# Fitting a minibinder to a single-stranded DNA-binding protein

How can a helix grip a surface where oily and charged side chains sit side by side? That is the problem posed by this site on a single-stranded DNA-binding protein from Eubacteriales. Its strands and loops offer aromatic rings and valines among acids and bases, and covering a charge without giving it a partner can be costly.

The target sequence: MNKVILSGRLVADPETKYFNKDNGEESAVSRYTLAVQRIGKKEEHDSADFVRCVCFGVRASFCEKYLKKGMKMLVSGYLHTGSFKDKDGKTVYTTDVNVDEQEFAETKKKENESNYVPGEDLPFN

The starting binder, 68 residues long: SRRRFYWMLYEAWQRRDYLMREVEEALAAALRAGGESPGALEARAAARRRRVEEDFERQMREIFREFN

Modelled complex:
């Protein structure tokens, strides 16, 4: 069994490439990095894990269109390990989450709404 | 094989990205060191970027030839 479930925020906009010169969704690959909060880490000045995620095909086109830096996502998929050779023939190893499902978990709109709709007894209860 | 095709494309992209990053890091380090003309360093980096791109495009052609 190989399964990953993550909640985190995009570090930057997804990077998407279309490798076929046609309209190309079949050859689309998109990647992004999630910053995932570490549970129980309080004294760490950097308390996040940075996890690379990759999407293929129609899912990749979706990433390009709708995912933006700072968005909070719930992502599930599986780990894929790979490698490639650098210019000197040295093996470089990689680990990525192959995304099966992704879902928005929006939080930033609340900062504007808390300015306009604060309940006196609610904001801190 | 569709899955292998996607992973071959992504692997090629990761390699290109890695090699480009190495070029930029080497250029930045050489500029900070200050021993060579900035123009010469930038020309050398441009040539390296070109070779990385050519290698990537050749890799892409090979992948597409195998699967298309």
């Amino acid at each position: 069994m190989n399964k990953v479930i993550l909640s985190g925020r995009l570090v930057a906009d997804p990077e998407t490439k279309y490798f076929n010169k046609d309209n190309g969704e079949e050859s689309a690959v998109s990647r992004y990095t999630l910053a995932v909060q570490r549970i129980g880490k309080k004294e760490e000045h950097d308390s996040a894990d940075f996890v690379r995620c990759v999407c293929f095909g129609v899912r990749a086109s979706f990433c390009e269109k709708y995912l933006k830096k700072g968005m909070k996502m719930l992502v599930s998929g599986y780990l894929h390990t790979g490698s490639f050779k650098d210019k000197d023939g040295k093996t470089v190893y990689t680990t990525d989450v192959n995304v099966d499902e992704q879902e928005f978990a929006e939080t930033k709109k609340k900062e504007n709404e808390s300015n306009y709709v604060p309940g006196e007894d609610l904001p801190f209860n | 094989s569709r899955r292998r095709f996607y992973w071959m494309l992504y692997e090629a992209w990761q390699r290109r990205d890695y090699l480009m990053r190495e070029v930029e890091e080497a250029l930045a380090a050489a500029l900070r060191a200050g021993g060579e003309s900035p123009g010469a360093l930038e020309a050398r980096a441009a040539a390296r970027r070109r070779r990385v791109e050519e290698d990537f495009e050749r890799q892409m052609r090979e992948i597409f030839r195998e699967f298309n």

Every structure and binding outcome here comes from computation, not experiment. Each step makes replacements in the binder and is compared with the working design, the strongest candidate so far.

## Step 1: tyrosine 10 to aspartate, arginine 15 to lysine

Q: What happens when an acid replaces a ring and one base replaces another?

A: The pair is predicted to be very harmful and is dropped. In the starting design, Tyr10 covers the target's Val29, Val54 and Phe56 and hydrogen-bonds to its Asp96, while Arg15 bonds to its Lys85 backbone. The variant has no reliable docking position. An acid near Asp96 may be repelled, though neither replacement is isolated.

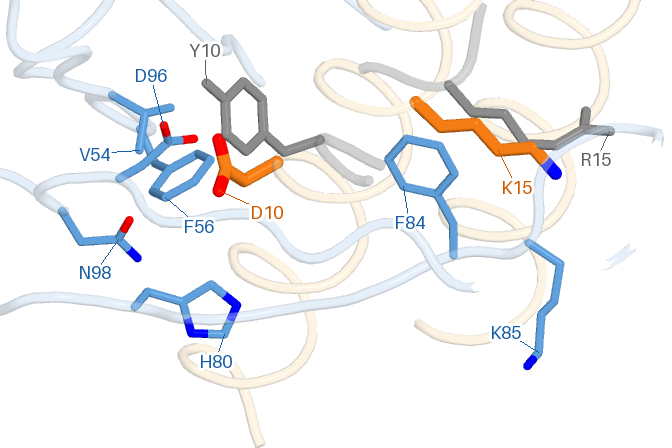
Tyrosine 10 to aspartate and arginine 15 to lysine near the target's Val54, Phe56, Phe84 and Asp96, with old side chains gray, new ones orange and target residues blue. Throughout, dashed lines are the polar contacts of just the one model drawn; the discussion ignores those that don't recur across predictions.

## Step 2: arginine 3 to lysine, tyrosine 6 to lysine, phenylalanine 56 to aspartate

Q: How does the binder respond to charges in place of two rings?

A: The set is predicted to be harmless, but without a gain it is not kept. Hydrogen bonds from positions 3 and 6 to the target's Tyr78 and Glu26 backbone disappear, and position 56 leaves its Phe19. Lys6 still lies against the target's Phe56. The lost contacts seem dispensable.

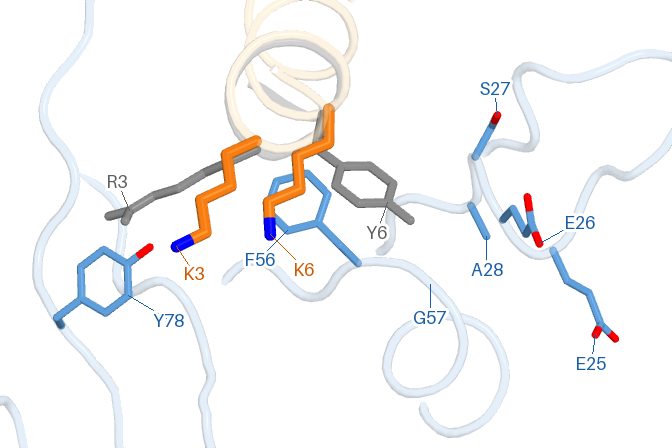
Tyrosine 6 to lysine and arginine 3 to lysine, with the target's Glu26, Phe56 and Tyr78.

## Step 3: glutamate 11 to glutamine, tryptophan 13 to tyrosine, tyrosine 18 to lysine

Q: What follows from these changes along the first helix?

A: They are predicted to be very harmful, so the working design stands. Glu11 bonds to the target's Ser83 backbone, Trp13 spreads over its Lys17, Phe19 and Arg31, and Tyr18 covers its Phe84 and Val92. The variant finds no dependable pose, perhaps because several patches are disturbed at once.

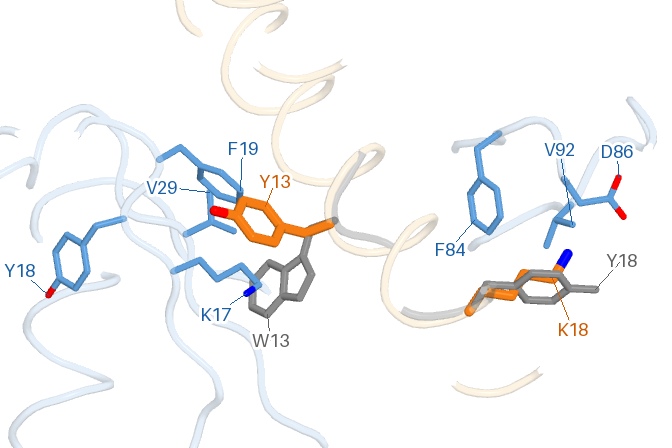
Tryptophan 13 to tyrosine and tyrosine 18 to lysine, overlaid on the earlier pose by the target's Phe19, Val29, Phe84 and Val92.

## Step 4: arginine 15 to glutamine

Q: What does a neutral amide do here?

A: It is predicted to be helpful and joins the working design. Like arginine, Gln15 rests on the target's Phe84 and hydrogen-bonds to its Lys85 backbone. That bond needs no charge, but the unchanged contacts do not explain the gain.

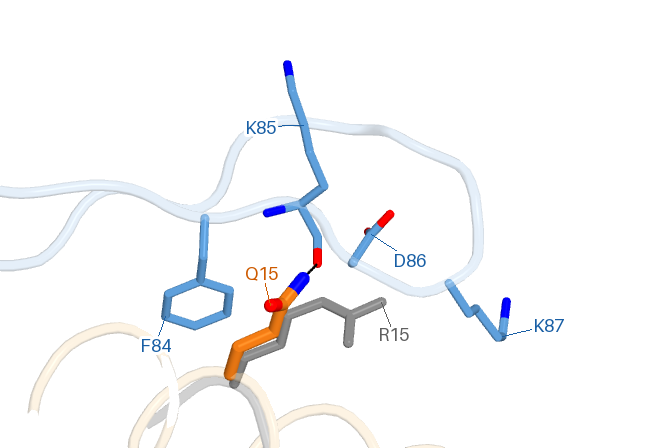
Arginine 15 to glutamine beside the target's Phe84 and Lys85.

## Step 5: arginine 3 to valine, glutamine 15 to tyrosine

Q: How do two more hydrophobic side chains fare?

A: Together they are predicted to be very harmful and are discarded. Position 3 only grazes the target's Tyr78 either way. Tyr15 still meets the target's Phe84 but loses the Lys85 backbone bond, and the binder's Tyr18 and Leu19 lose some packing. A bulky ring may unsettle this stretch.

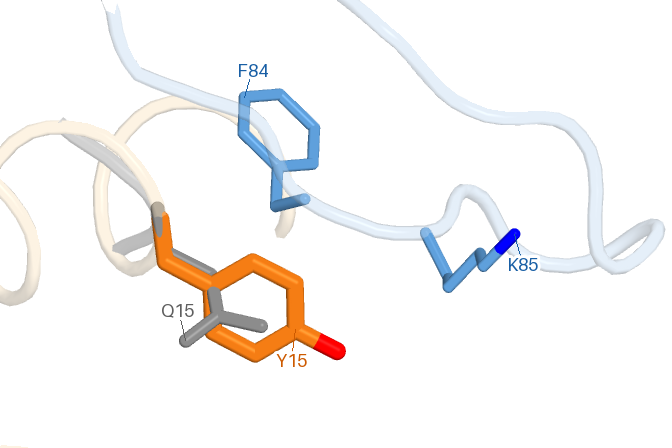
Glutamine 15 to tyrosine beside the target's Phe84 and Lys85.

## Step 6: arginine 3 to leucine, glutamate 22 to glutamine, methionine 60 to valine

Q: What comes of removing two charges and shortening a methionine?

A: This combination is predicted to be helpful and carries forward. Glu22 sits near the target's like-charged Asp86, whereas Gln22 hydrogen-bonds to it and keeps the bond to the Lys87 backbone. Leu3 reaches the target's Phe56, and Val60 stays on its Phe19. Relieved repulsion is a plausible contributor, though the credit is shared.

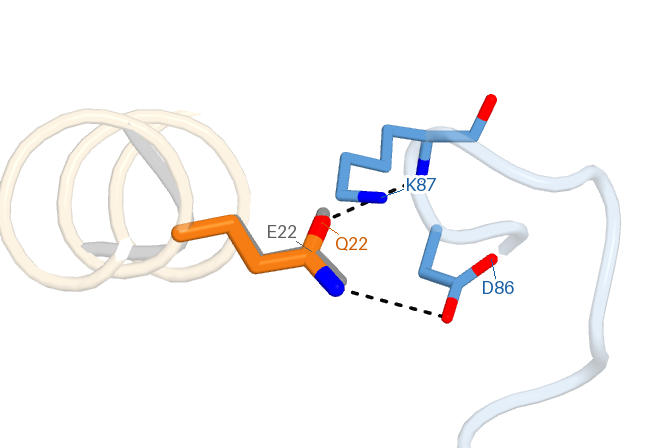
Glutamate 22 to glutamine beside the target's Asp86 and Lys87.

## Step 7: tyrosine 6 to phenylalanine, glutamine 15 to histidine, phenylalanine 64 to histidine

Q: How does this assortment of rings compare?

A: It is predicted to be harmful and is set aside. Lacking a hydroxyl, Phe6 loses the bond to the target's Glu26 backbone. His15 preserves its position's contacts, and His64 gains a bond to the target's Phe19 backbone. Indirect losses may matter, since the binder's Gln14 and Gln22 stop bonding to the target's Arg52 and Asp86.

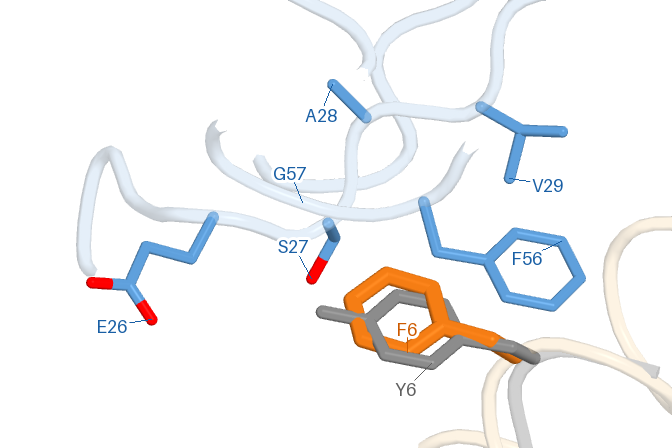
Tyrosine 6 to phenylalanine near the target's Glu26, Phe56 and Gly57.

## Step 8: tyrosine 6 to glutamine, tryptophan 7 to threonine, glutamine 14 to asparagine

Q: What if all three side chains shrink?

A: The result is predicted to be very harmful, and nothing is kept. No convincing complex emerges. Trp7 normally spans the target's Val54, Phe56, His80 and Asn98, an area threonine could hardly cover. That is a likely cause, although Tyr6 and Gln14, which bonds to the target's Arg52, change too.

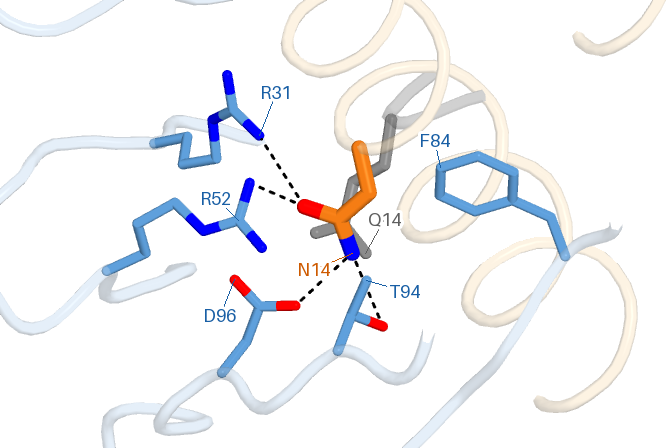
Glutamine 14 to asparagine near the target's Arg52, Phe84 and Asp96.

## Step 9: arginine 2 to asparagine

Q: How does an amide compare near the binder's tip?

A: The replacement is predicted to be harmless, leaving the working design unchanged. Arg2 forms a salt bridge and a backbone hydrogen bond with the target's Glu26, while Asn2 makes no lasting contact. Water probably competes well for this pairing.

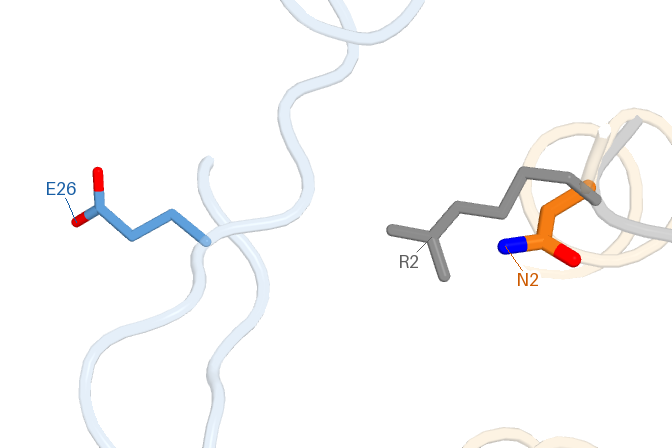
Arginine 2 to asparagine beside the target's Glu26.

## Step 10: arginine 2 to glutamine, leucine 3 to tyrosine, leucine 19 to phenylalanine

Q: What do an amide and two new rings bring?

A: They are predicted to be harmful and go no further. Gln2 releases the target's Glu26, which step 9 suggests is tolerable. Tyr3 leaves the target's Phe56, while position 19 meets the same Asp86 and Lys87 as before. The rings may add bulk without improving the fit.

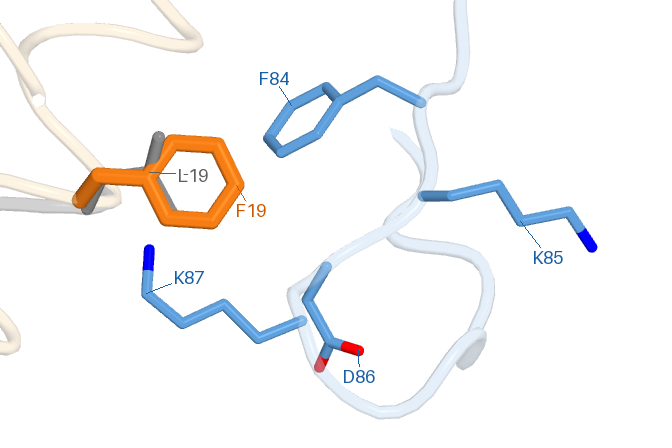
Leucine 19 to phenylalanine beside the target's Asp86 and Lys87.

## Step 11: tyrosine 6 to phenylalanine, tyrosine 10 to arginine, glutamine 22 to leucine

Q: What about one new charge and two nonpolar side chains?

A: This trio is predicted to be very harmful and is rejected. The binder has no settled pose. Phe6 and Leu22 cannot make their predecessors' side-chain hydrogen bonds, and Arg10 would bring positive charge toward the target's Arg31 and nearby valines. Any of these could contribute.

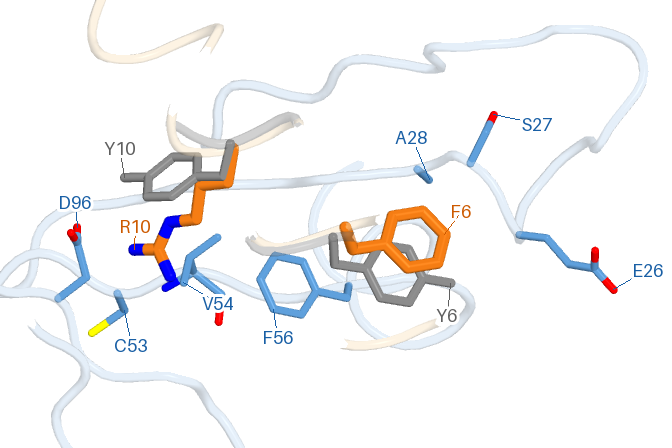
Tyrosine 10 to arginine and tyrosine 6 to phenylalanine, overlaid on the earlier pose by the target's Glu26, Val54, Phe56 and Asp96.

## Step 12: arginine 2 to tyrosine, tyrosine 10 to asparagine

Q: What happens when one ring arrives and another leaves?

A: The exchange is predicted to be harmless but is not adopted. Tyr2 makes no stable contact. Asn10 still touches the target's Val29 and Val54, and the binder's Gln14 switches from the target's Arg52 to Asp96, replacing Tyr10's bond. Position 10 apparently can do without a ring.

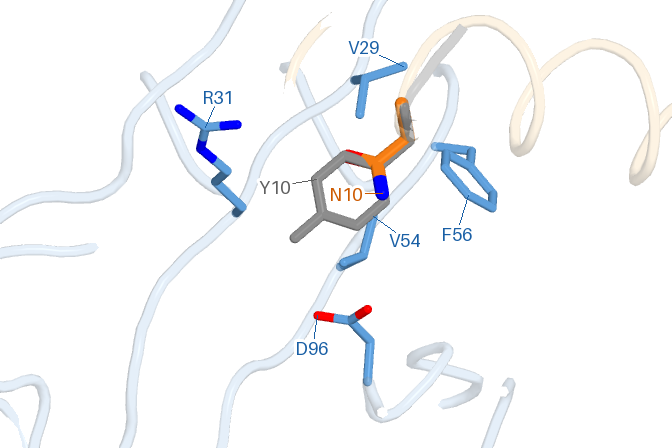
Tyrosine 10 to asparagine near the target's Val29, Val54 and Asp96.

## Step 13: glutamine 14 to leucine, glutamine 22 to methionine, phenylalanine 64 to alanine

Q: How does an all-nonpolar set fare?

A: It is predicted to be harmful, so the working design stays. Leu14 lies against the target's Phe84 and Thr94 but cannot bond to its Arg52. Met22 lets go of the target's Asp86 and Lys87, while Ala64 still touches its Phe19 and Asn20. The lost hydrogen bonds are a reasonable explanation.

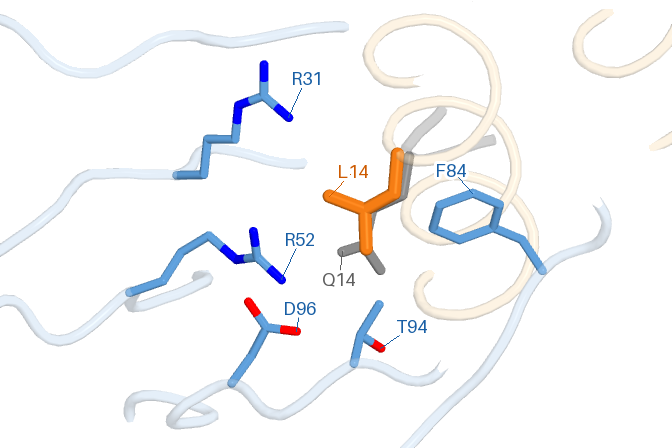
Glutamine 14 to leucine near the target's Arg52, Phe84 and Thr94.

## Step 14: phenylalanine 5 to methionine, glutamate 11 to isoleucine

Q: What do these two aliphatic side chains do?

A: The pair is predicted to be helpful and is kept. Glu11 by now only brushes the target's strand, whereas Ile11 settles against its Gly82. Glycine leaves room that a branched hydrophobic group may fill well. Met5 just skims the target's Ser27, where Phe5 had no regular partner, but a contribution cannot be excluded.

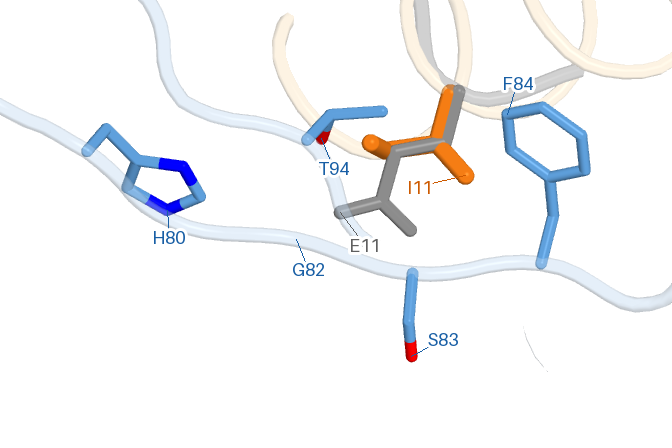
Glutamate 11 to isoleucine near the target's His80, Gly82 and Phe84.

## Step 15: leucine 3 to isoleucine, tyrosine 10 to threonine, phenylalanine 64 to asparagine

Q: What follows from an isomer swap and two small polar residues?

A: All three enter the working design, as the set is predicted to be helpful. Ile3 leaves the target's Phe56, and Thr10 keeps only its Val54, giving up bonds to Arg52 and Asp96. Asn64 trades some packing for a bond to the target's Phe19 backbone. The binder's Ile11 and Trp13 now reach the target's Phe84 and Phe19, respectively, so the helix may seat better.

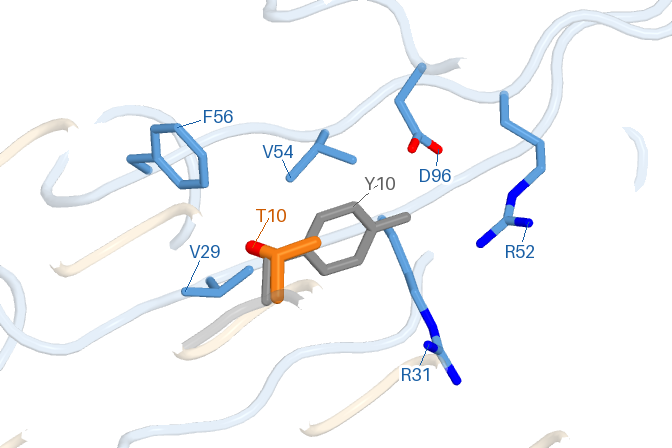
Tyrosine 10 to threonine near the target's Arg52, Val54 and Asp96.

## Step 16: tryptophan 13 to aspartate

Q: How does a small acid compare with a large ring?

A: It is predicted to be harmless, and with no gain tryptophan stays. Asp13 gives up contact with the target's Thr16 and Val29 but forms salt bridges with its Lys17 and Arg31. These may offset the lost packing and the nearness of the target's Glu15.

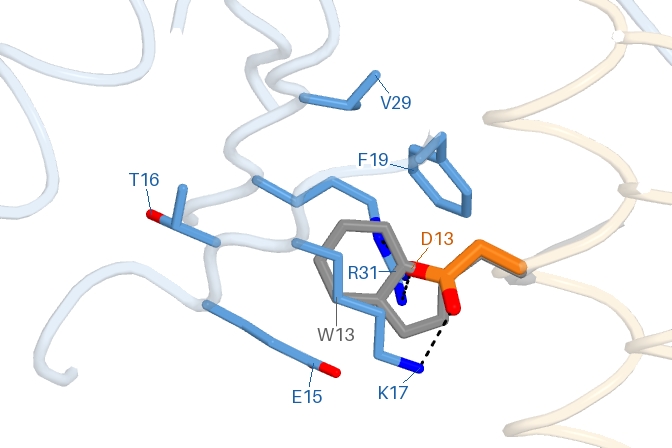
Tryptophan 13 to aspartate near the target's Glu15, Lys17 and Arg31.

## What the predictions favor

The best design combines steps 4, 6, 14 and 15. It is predicted to bind far better than the start, with a confidently modelled interface.

Its sequence: SRIRMYWMLTIAWQQRDYLMRQVEEALAAALRAGGESPGALEARAAARRRRVEEDFERQVREINREFN

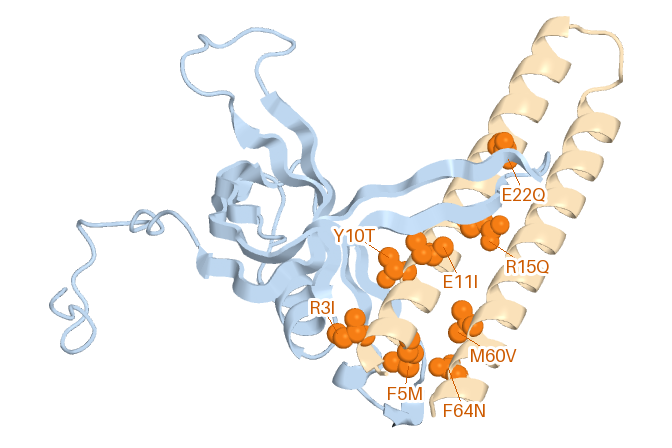
The final complex, with the target pale blue, the binder pale orange and side chains that differ from the start as orange spheres.

The predictions favor a first helix that matches each patch of the target. Trp7 covers the target's Val54, Phe56 and His80, Ile11 fits against its Gly82, and Tyr18 lies over its Phe84 and Val92. Neutral glutamines at 14, 15 and 22 bond to the target's Asp96, Lys85 backbone and Asp86, respectively.

The target's Arg31 pairs with the binder's Asp17 and accepts either tryptophan or aspartate at 13. Small neutral residues suffice at 10, and position 2 is forgiving. From the second helix, Phe56, Val60 and Asn64 gather around the target's Phe19.

The predictions argue against charge at 10, shrinking Trp7, lysine at 18, rings at 15 and nonpolar residues at 14 or 22, although each of these warnings comes from replacements tested in combination.